Our target is a thioredoxin family protein from the Comamonadaceae. The site we are looking at brings together a short strand, the face of a neighbouring helix and the loop that follows that helix.

Here is the target: MDEGTREIGPRLWVIALCAGWCGVCRDWRPAFLATARAHPEWRFAWVDVEDEDEAMGGVDITTFPSVLIARGREALFFGAIGPSQAALERLASALENQPALLPGDAQALLERLLPEVLPRTST

And here is our starting design, a helical minibinder of 86 residues: NQASEAVNRAQRALNRLIYLILNDPDFGSSDEYQKLLDFLKEQFSVEELELFVKMLSNFNFDDPDLQKTLEEFRKEVEEILAARLQ

This is the structural model for those sequences.
């Protein structure tokens, strides 16, 4: 057993999918950042879907705010969320140990975001 | 591709259900519960219902009250699926 390894295995990504014109998103951002401070074990990114239109790849966000949650390279959740810290914490905690989603829009979106967008937009 | 679309629709429904269970303590007795069930009954194909049931079967809440609600919803969808397969 390798107890000394501080391997950065599949940490959760918690990815906000928002738009600059969205008032609910702007109001939510402080709660999102507070969640990030409370959970240093997770990785957070704030993605503006209009700034990142190419990476979005035609995936529509019909309700803001939305989140994409992943474990490493495996998408776990893609959908709308209410703008609260408690809701985000409950969701991310419930997902940590669940099976990955099947290949589909969420997984494809994650693969497009991972190389450049997430490192640049991480908070 | 039709398989990808079925997966996407089933996953969107799953994610909506999971979110509602987590964040609405009255979800199990709510209009939203029935609305989501009616949507699945009216709009999902057999393939989409089968995928959705499979996804639900693989998801497990630690909280027993949340898990009970998830299992009750799954049973309702299984009844819909069984009716379609007759």
């Amino acid at each position: 057993m390798d107890e000394g390894t501080r391997e950065i295995g599949p940490r959760l990504w918690v990815i906000a999918l928002c738009a600059g014109w969205c008032g609910v998103c702007r109001d939510w951002r402080p709660a999102f950042l507070a969640t990030a401070r409370a959970h240093p074990e997770w990785r957070f990114a704030w993605v503006d879907v209009e700034d990142e239109d190419e990476a979005m790849g035609g995936v529509d966000i019909t309700t803001f705010p939305s989140v994409l949650i992943a474990r490493g390279r495996e998408a776990l959740f893609f959908g709308a969320i209410g703008p609260s810290q408690a809701a985000l914490e409950r969701l991310a905690s419930a997902l940590e140990n669940q099976p990955a989603l099947l290949p589909g829009d969420a997984q494809a979106l994650l693969e497009r975001l991972l190389p450049e967008v997430l490192p640049r937009t991480s908070t | 591709n039709q398989a990808s679309e079925a997966v996407n629709r089933a996953q969107r429904a799953l994610n909506r259900l999971i979110y509602l269970i987590l964040n609405d303590p009255d979800f199990g007795s709510s209009d939203e519960y029935q609305k989501l069930l009616d949507f699945l009954k009216e709009q999902f194909s057999v393939e989409e219902l089968e995928l959705f049931v499979k996804m639900l079967s693989n998801f497990n809440f630690d909280d027993p009250d949340l898990q009970k609600t998830l299992e009750e919803f799954r049973k309702e969808v299984e009844e819909i699926l069984a009716a379609r397969l007759q």

Nothing here is measured; every structure and every outcome is a prediction.

At the start, the binder's first helix lies across the target's strand at Phe77 and Phe78, reaching from target Asp105 at one end to Arg90 at the other. The binder's third helix and the loop after it meet the target between Leu95 and Leu102. Each trial makes one or more swaps in the best binder so far, which we'll call the working design.

## Trial 1: Positions 19, 22, 59 and 61

We begin with Tyr19 to Lys, Leu22 to Met, Phe59 to Asn and Phe61 to Tyr. In this variant, the predicted interaction is greatly weakened. The binder shifts, and Lys19 touches target Ala80, where the tyrosine rested on Ile81 and Ala87 and hydrogen-bonded to the Gly82 backbone. Met22 loses target Ala94, and Asn59 loses target Leu95. Tyr61 gains contacts, but apparently too little to compensate. Removing two aromatic rings may be costly, though no swap is isolated. We keep the starting design.

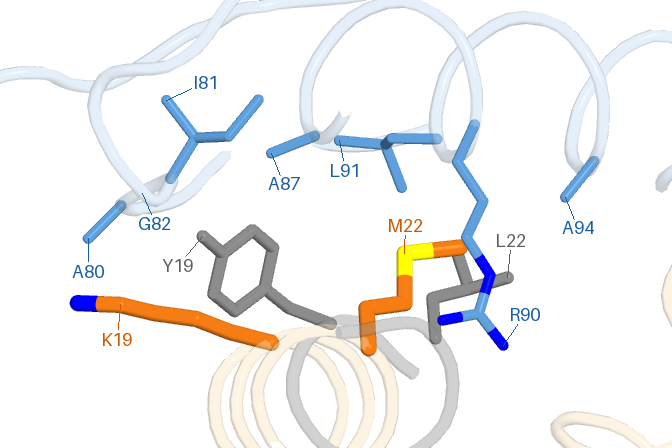
Tyr19 to Lys and Leu22 to Met near target Ile81, Ala87 and Leu91, with old side chains gray, new ones orange and target residues blue. Only one of the repeated predictions is pictured each time, with dashes for its possible hydrogen bonds; only those that persist from model to model count as bonds in the text.

## Trial 2: Position 15

Given Asn15 to Ser, the variant is expected to surpass the working design in binding. Both residues sit against target Phe77 and hydrogen-bond to the Phe78 backbone. Nearby, binder Gln11 moves its hydrogen bond from the backbone of target Leu102 to that of Phe78, and binder Phe61 settles onto target Ala94. Perhaps the smaller serine lets the helix fit the strand more comfortably. We carry Ser15 forward.

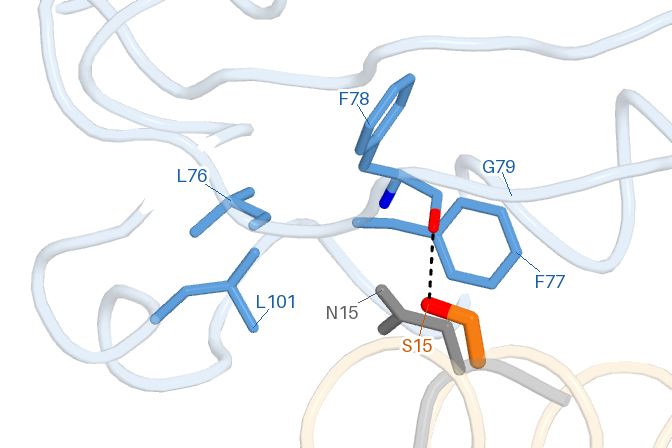
Asn15 to Ser beside target Phe77 and Phe78.

## Trial 3: Position 14

After Leu14 to His, the binder is predicted to show about the same affinity as the working design. The leucine only grazes target Leu101, and the histidine finds no lasting partner, so there seems little to lose. Leu14 stays.

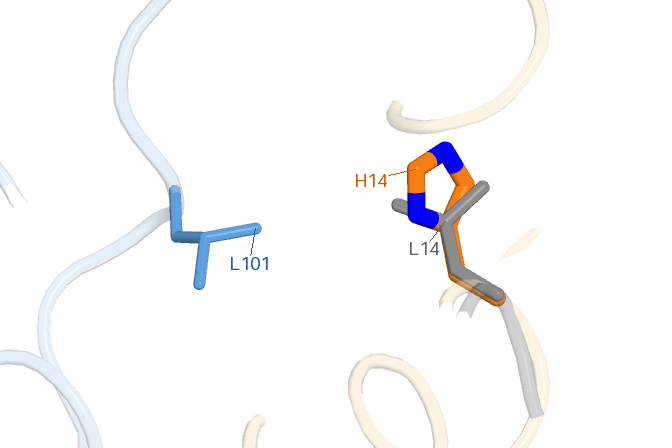
Leu14 to His near target Leu101.

## Trial 4: Position 58

We try Asn58 to Arg, and modelled binding holds steady. Where the asparagine just brushes target Gln98 and Pro99, the longer arginine lies against Pro99 and hydrogen-bonds to the Ala100 backbone. The added contacts bring no clear benefit, and the swap is not kept.

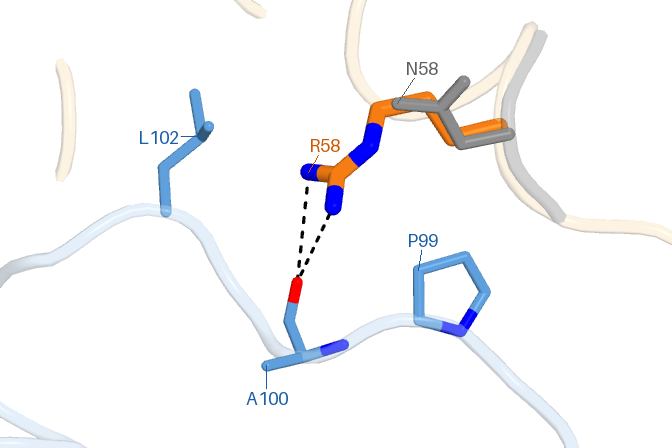
Asn58 to Arg beside target Pro99 and Ala100.

## Trial 5: Positions 8, 11, 15 and 61

In the variant with Asn8 to Gly, Gln11 to Lys, Ser15 to Lys and Phe61 to Tyr, the computed interaction is much weaker. The binder cannot be placed reliably, so we can only ask what is at risk. In the working design, Asn8 hydrogen-bonds to target Asp105, while binder Gln11 and Ser15 hold the backbone of target Phe78. Glycine may loosen the helix, and two long lysines may crowd the strand. We keep none of these swaps.

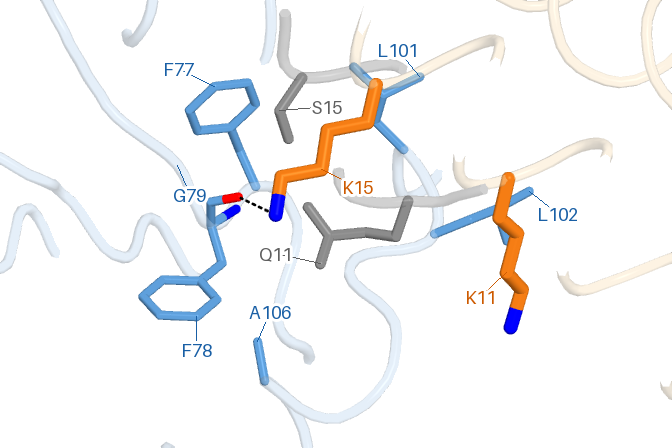
Ser15 to Lys and Gln11 to Lys, with target Phe77, Phe78 and Leu101.

## Trial 6: Position 11

Given Gln11 to Asn, the variant is expected to bind less well than the working design. The shorter amide still bonds to the backbone of target Phe78, but leaves Leu101. The binder shifts and gains some packing, while its Ser15 and Tyr19 lose their hydrogen bonds to the target backbone. That rearrangement may explain the loss in this setting. Gln11 stays.

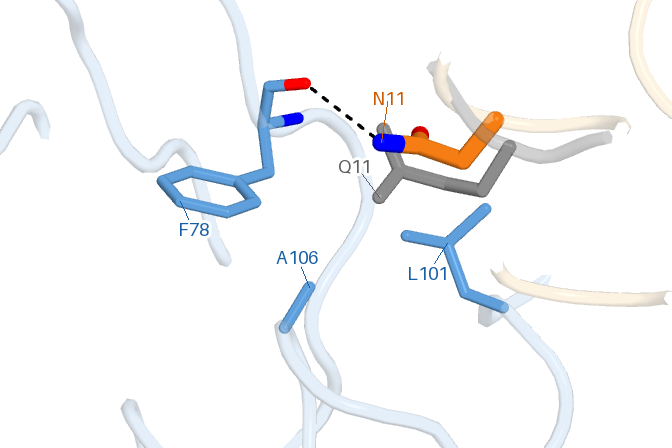
Gln11 to Asn near target Phe78 and Leu101.

## Trial 7: Position 7

After Val7 to Ile, predicted affinity is on a par with the working design. Either branched, nonpolar side chain rests against target Leu102, and the extra carbon finds no new partner. A salt bridge from binder Arg12 to target Asp105 disappears without evident cost. We keep Val7.

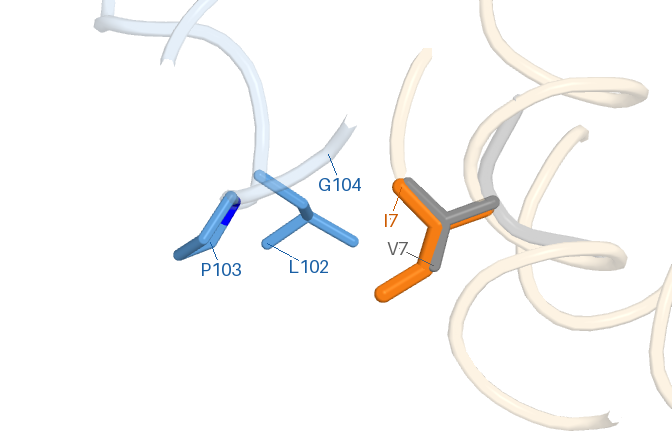
Val7 to Ile beside target Leu102, Pro103 and Gly104.

## Trial 8: Positions 8, 23, 60 and 61

We try Asn8 to His, Asn23 to Gln, Asn60 to Pro and Phe61 to Tyr, and modelled binding drops sharply. No dependable arrangement of the complex emerges. The three asparagines had hydrogen-bonded to target Asp105, Arg90 and Gln98, respectively. Position 60 does so through its backbone, which proline could distort, but we cannot single out a cause. The working design stands.

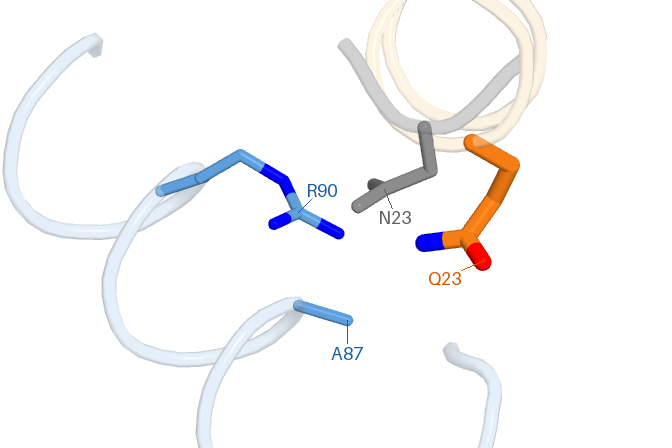
Asn23 to Gln near target Ala87 and Arg90, with the variant overlaid on the earlier design's pose.

## Trial 9: Position 60

In the Asn60 to Lys variant, the predicted interaction is preserved. So is the hydrogen bond to target Gln98, which makes sense, because it uses the binder's backbone and lysine can offer that too. Asn60 stays.

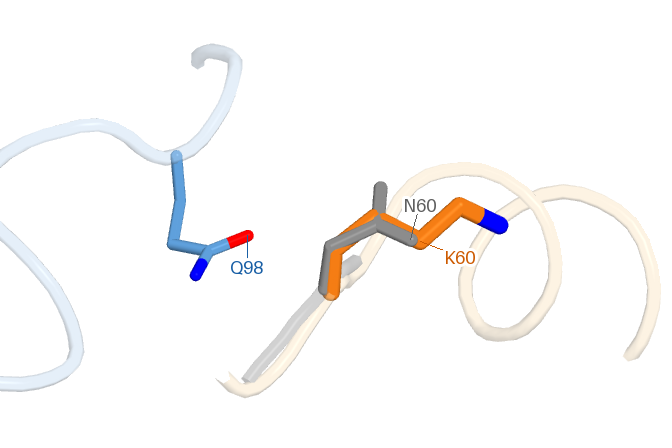
Asn60 to Lys beside target Gln98.

## Trial 10: Position 22

Given Leu22 to Val, the variant is expected to equal the working design in binding. Leucine lies on target Leu91 and Ala94, while valine keeps Ala94 and trades Leu91 for Arg90. This face of the target helix seems to accept either nonpolar shape. We keep Leu22.

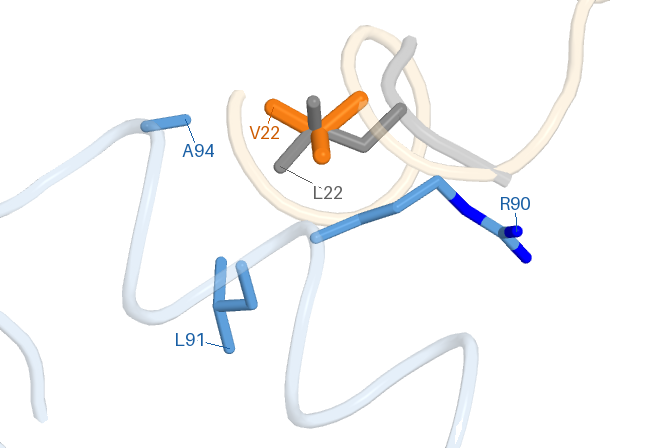
Leu22 to Val against target Arg90, Leu91 and Ala94.

## Trial 11: Positions 12, 51, 58 and 75

After Arg12 to Gln, Leu51 to Phe, Asn58 to Arg and Lys75 to Ala, computed affinity is about level with the working design. Position 12 exchanges its salt bridge to target Asp105 for a hydrogen bond to the Phe78 backbone. The larger Phe51 leans on target Leu102, Arg58 again reaches target Pro99 and Ala100, and position 75 has no lasting contact either way. The interface looks fuller without faring better, and nothing is carried forward.

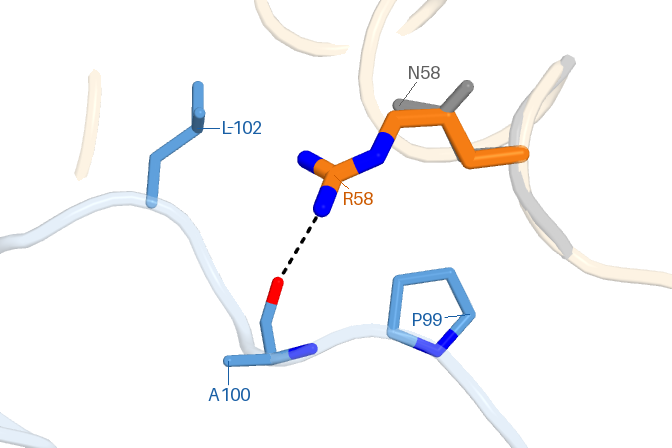
Asn58 to Arg with target Pro99, Ala100 and Leu102.

## Trial 12: Positions 11, 23, 55 and 58

We try Gln11 to Asn, Asn23 to Glu, Met55 to Leu and Asn58 to Arg, and modelled binding rises. Glu23 turns a hydrogen bond with target Arg90 into a salt bridge, pairing opposite charges. Asn11 now nestles against target Leu101 and Leu102, bonding to the backbone of Leu102 in place of Phe78. Leu55 keeps the methionine's contact with target Leu102, and Arg58 engages target Pro99 and Ala100.

Notice that Asn11 alone was a loss, and Arg58 alone was neutral. The salt bridge is an attractive explanation, but the swaps may also depend on one another. All four enter the working design.

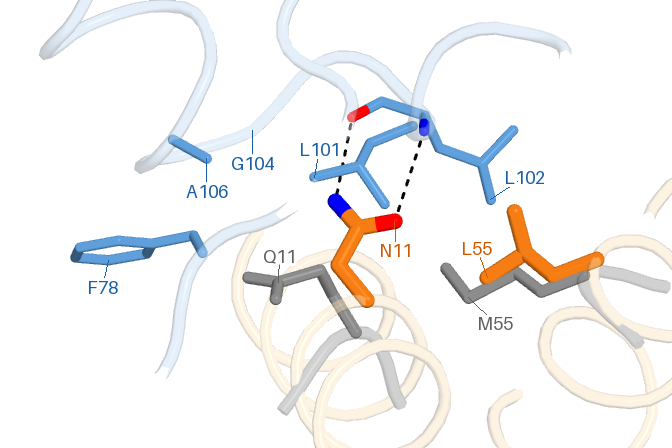
Gln11 to Asn and Met55 to Leu around target Phe78, Leu101 and Leu102.

## Trial 13: Position 14

In the Leu14 to Arg variant, the computed interaction is essentially unchanged. Leucine hardly reaches target Leu101, whereas arginine hydrogen-bonds to the backbones of target Leu76 and Pro99. The cost of drawing a flexible, charged group out of water may offset those bonds. Leu14 stays.

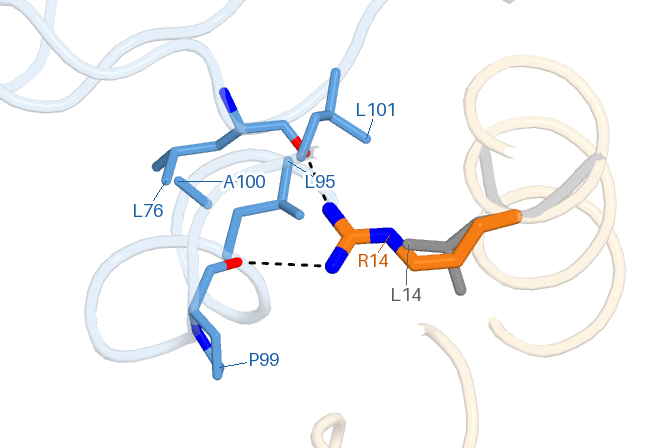
Leu14 to Arg among target Leu76, Pro99 and Leu101.

## Trial 14: Positions 11, 23, 59 and 60

Given Asn11 to Leu, Glu23 to Lys, Phe59 to Ile and Asn60 to Arg, the variant is expected to fall far short of the working design in binding. Its placement is too uncertain to read contacts from. In the old arrangement, Lys23 would put a positive charge beside target Arg90, and Leu11 would lack an amide to offer the backbone of target Leu102. Either could contribute. We keep the working design.

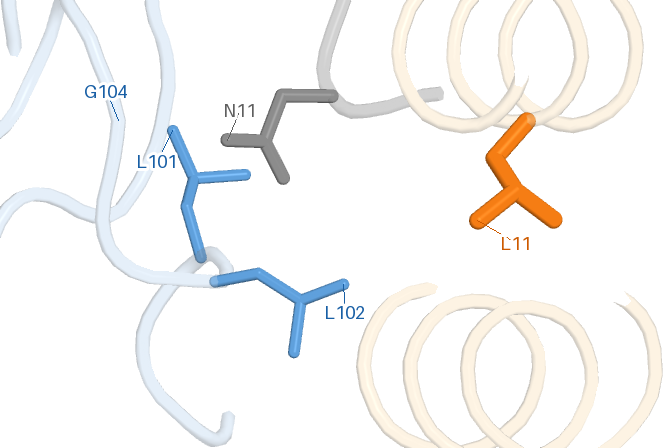
Asn11 to Leu near target Leu101 and Leu102, with the variant overlaid on the earlier design's pose.

## Trial 15: Position 76

After Glu76 to Ala, the binder is predicted to match the working design in affinity. This position is on the binder's fourth helix, and neither side chain holds a contact with the target, which fits the result. Glu76 stays.

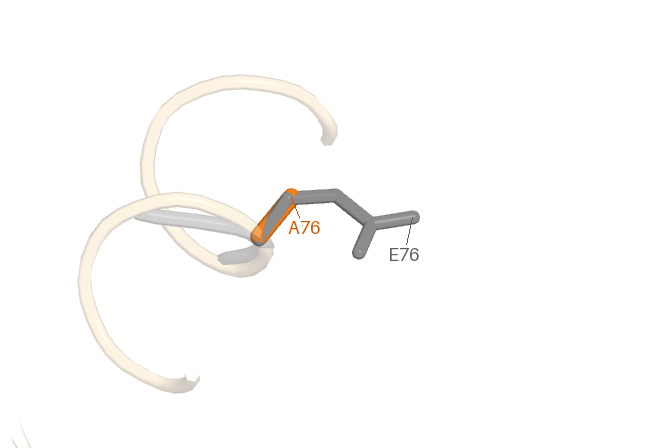
Glu76 to Ala, with no target residue close enough to draw.

## Trial 16: Positions 11, 15, 22 and 23

We try Asn11 to Val, Ser15 to Met, Leu22 to Val and Glu23 to Thr, and modelled binding drops. Val11 and Met15 still touch the target, but the hydrogen bonds to its Leu102 and Phe78 backbones are gone. Thr23 keeps target Ala87 and loses the salt bridge to Arg90. Val22 makes the same contacts as when it was tolerated alone, so the lost polar links are the likelier cause. We set all four aside.

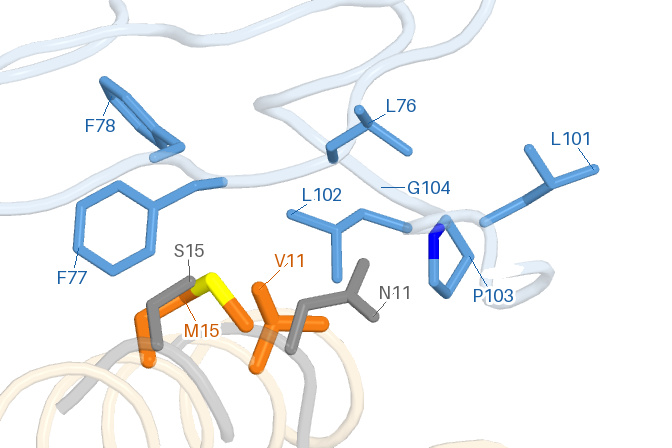
Ser15 to Met and Asn11 to Val near target Phe77, Phe78, Leu102 and Pro103.

## Trial 17: Position 60

In the Asn60 to Lys variant, now made from the newer working design, the predicted interaction is maintained. Once again the binder's backbone bonds to target Gln98 with either side chain in place. We keep Asn60.

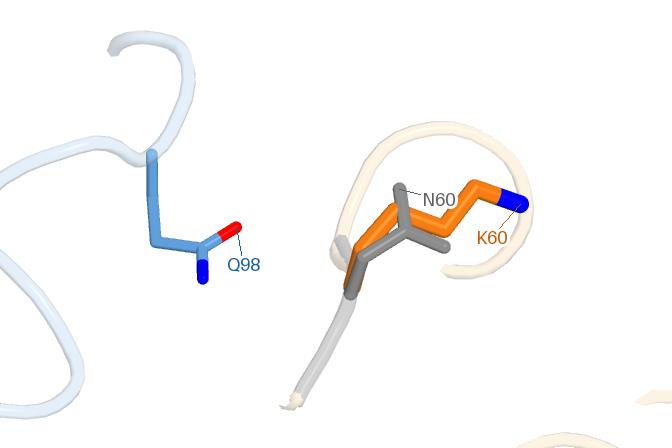
Asn60 to Lys next to target Gln98.

## Trial 18: Positions 7, 12, 59 and 61

Given Val7 to Leu, Arg12 to Gln, Phe59 to Tyr and Phe61 to Leu, the variant is expected to bind about as well as the working design. Leu7 still covers target Leu102, while Gln12 lets go of target Phe78. Tyr59 keeps an aromatic ring on target Gln98, trading Leu95 for Pro99, and position 61 only skims the target before and after. The set appears tolerated, but is not adopted.

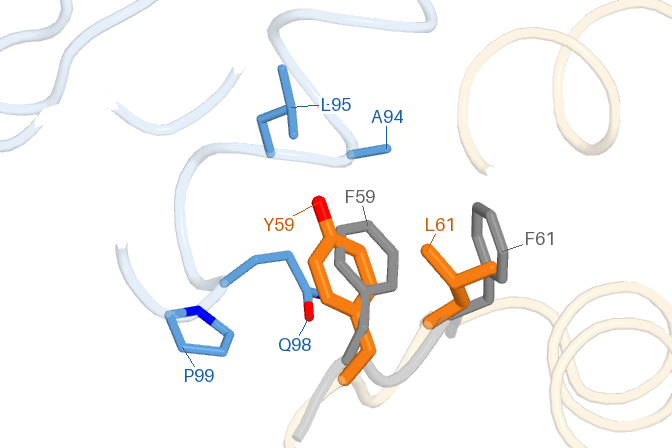
Phe59 to Tyr and Phe61 to Leu beside target Ala94, Leu95, Gln98 and Pro99.

## Trial 19: Position 55

After Leu55 to Val, the binder shows roughly equal predicted affinity. Valine meets target Leu102 just as leucine and methionine do, suggesting that nonpolar character matters more here than exact size. Leu55 stays.

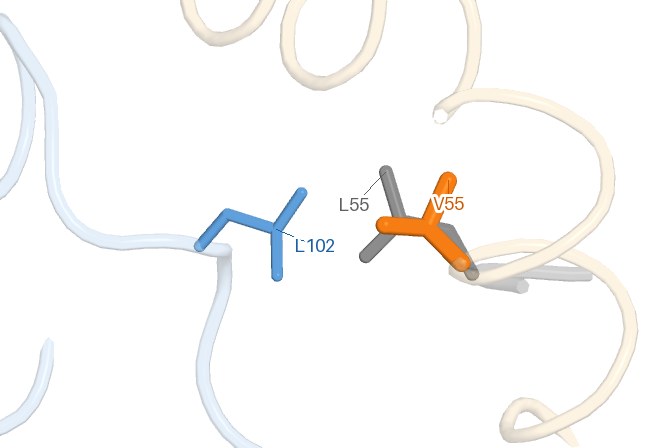
Leu55 to Val against target Leu102.

## What this target wants

The best design overall comes from trial 12, and it is predicted to bind better than the start, with a confidently modelled interface. It carries Gln11 to Asn, Asn15 to Ser, Asn23 to Glu, Met55 to Leu and Asn58 to Arg.

Here is its sequence: NQASEAVNRANRALSRLIYLILEDPDFGSSDEYQKLLDFLKEQFSVEELELFVKLLSRFNFDDPDLQKTLEEFRKEVEEILAARLQ

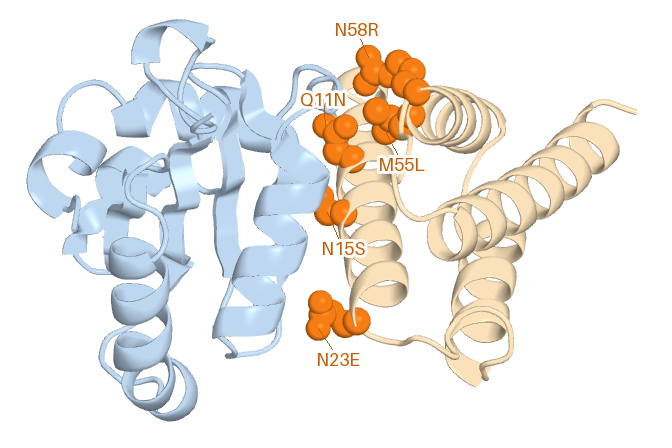
The whole final complex, with the target pale blue, the binder pale orange and side chains that differ from the start as orange spheres.

So what do the predictions favor? Along the binder's first helix, they favor compact hydrogen-bonding side chains: Asn8 for target Asp105, Asn11 for the backbone of target Leu102, and Ser15 for the backbone of target Phe78. Ser15 is the only gain isolated by a single swap, and Asn11 is favored only with its companion swaps. Further along, Tyr19 offers a ring to target Phe77 and Ile81, a nonpolar residue at 22 covers target Ala94, and an acidic Glu23 faces target Arg90.

Around target Leu102, the predictions favor nonpolar side chains at binder positions 7, 51 and 55, with some freedom in size. Binder Arg58, an aromatic ring at 59 and the backbone at 60 hold the target loop from Gln98 to Ala100, although Arg58 alone brings no clear gain.

The warnings come mostly from combined swaps, so they are less certain. The predictions lean against replacing Asn8, putting nonpolar residues or lysines at 11 and 15, removing the rings at 19 and 59, placing a positive charge at 23, and putting proline at 60. Tyr61 appears only in large predicted losses, though never alone. Above all, they favor keeping the polar links to the target backbone and Arg90 over simply adding contacts.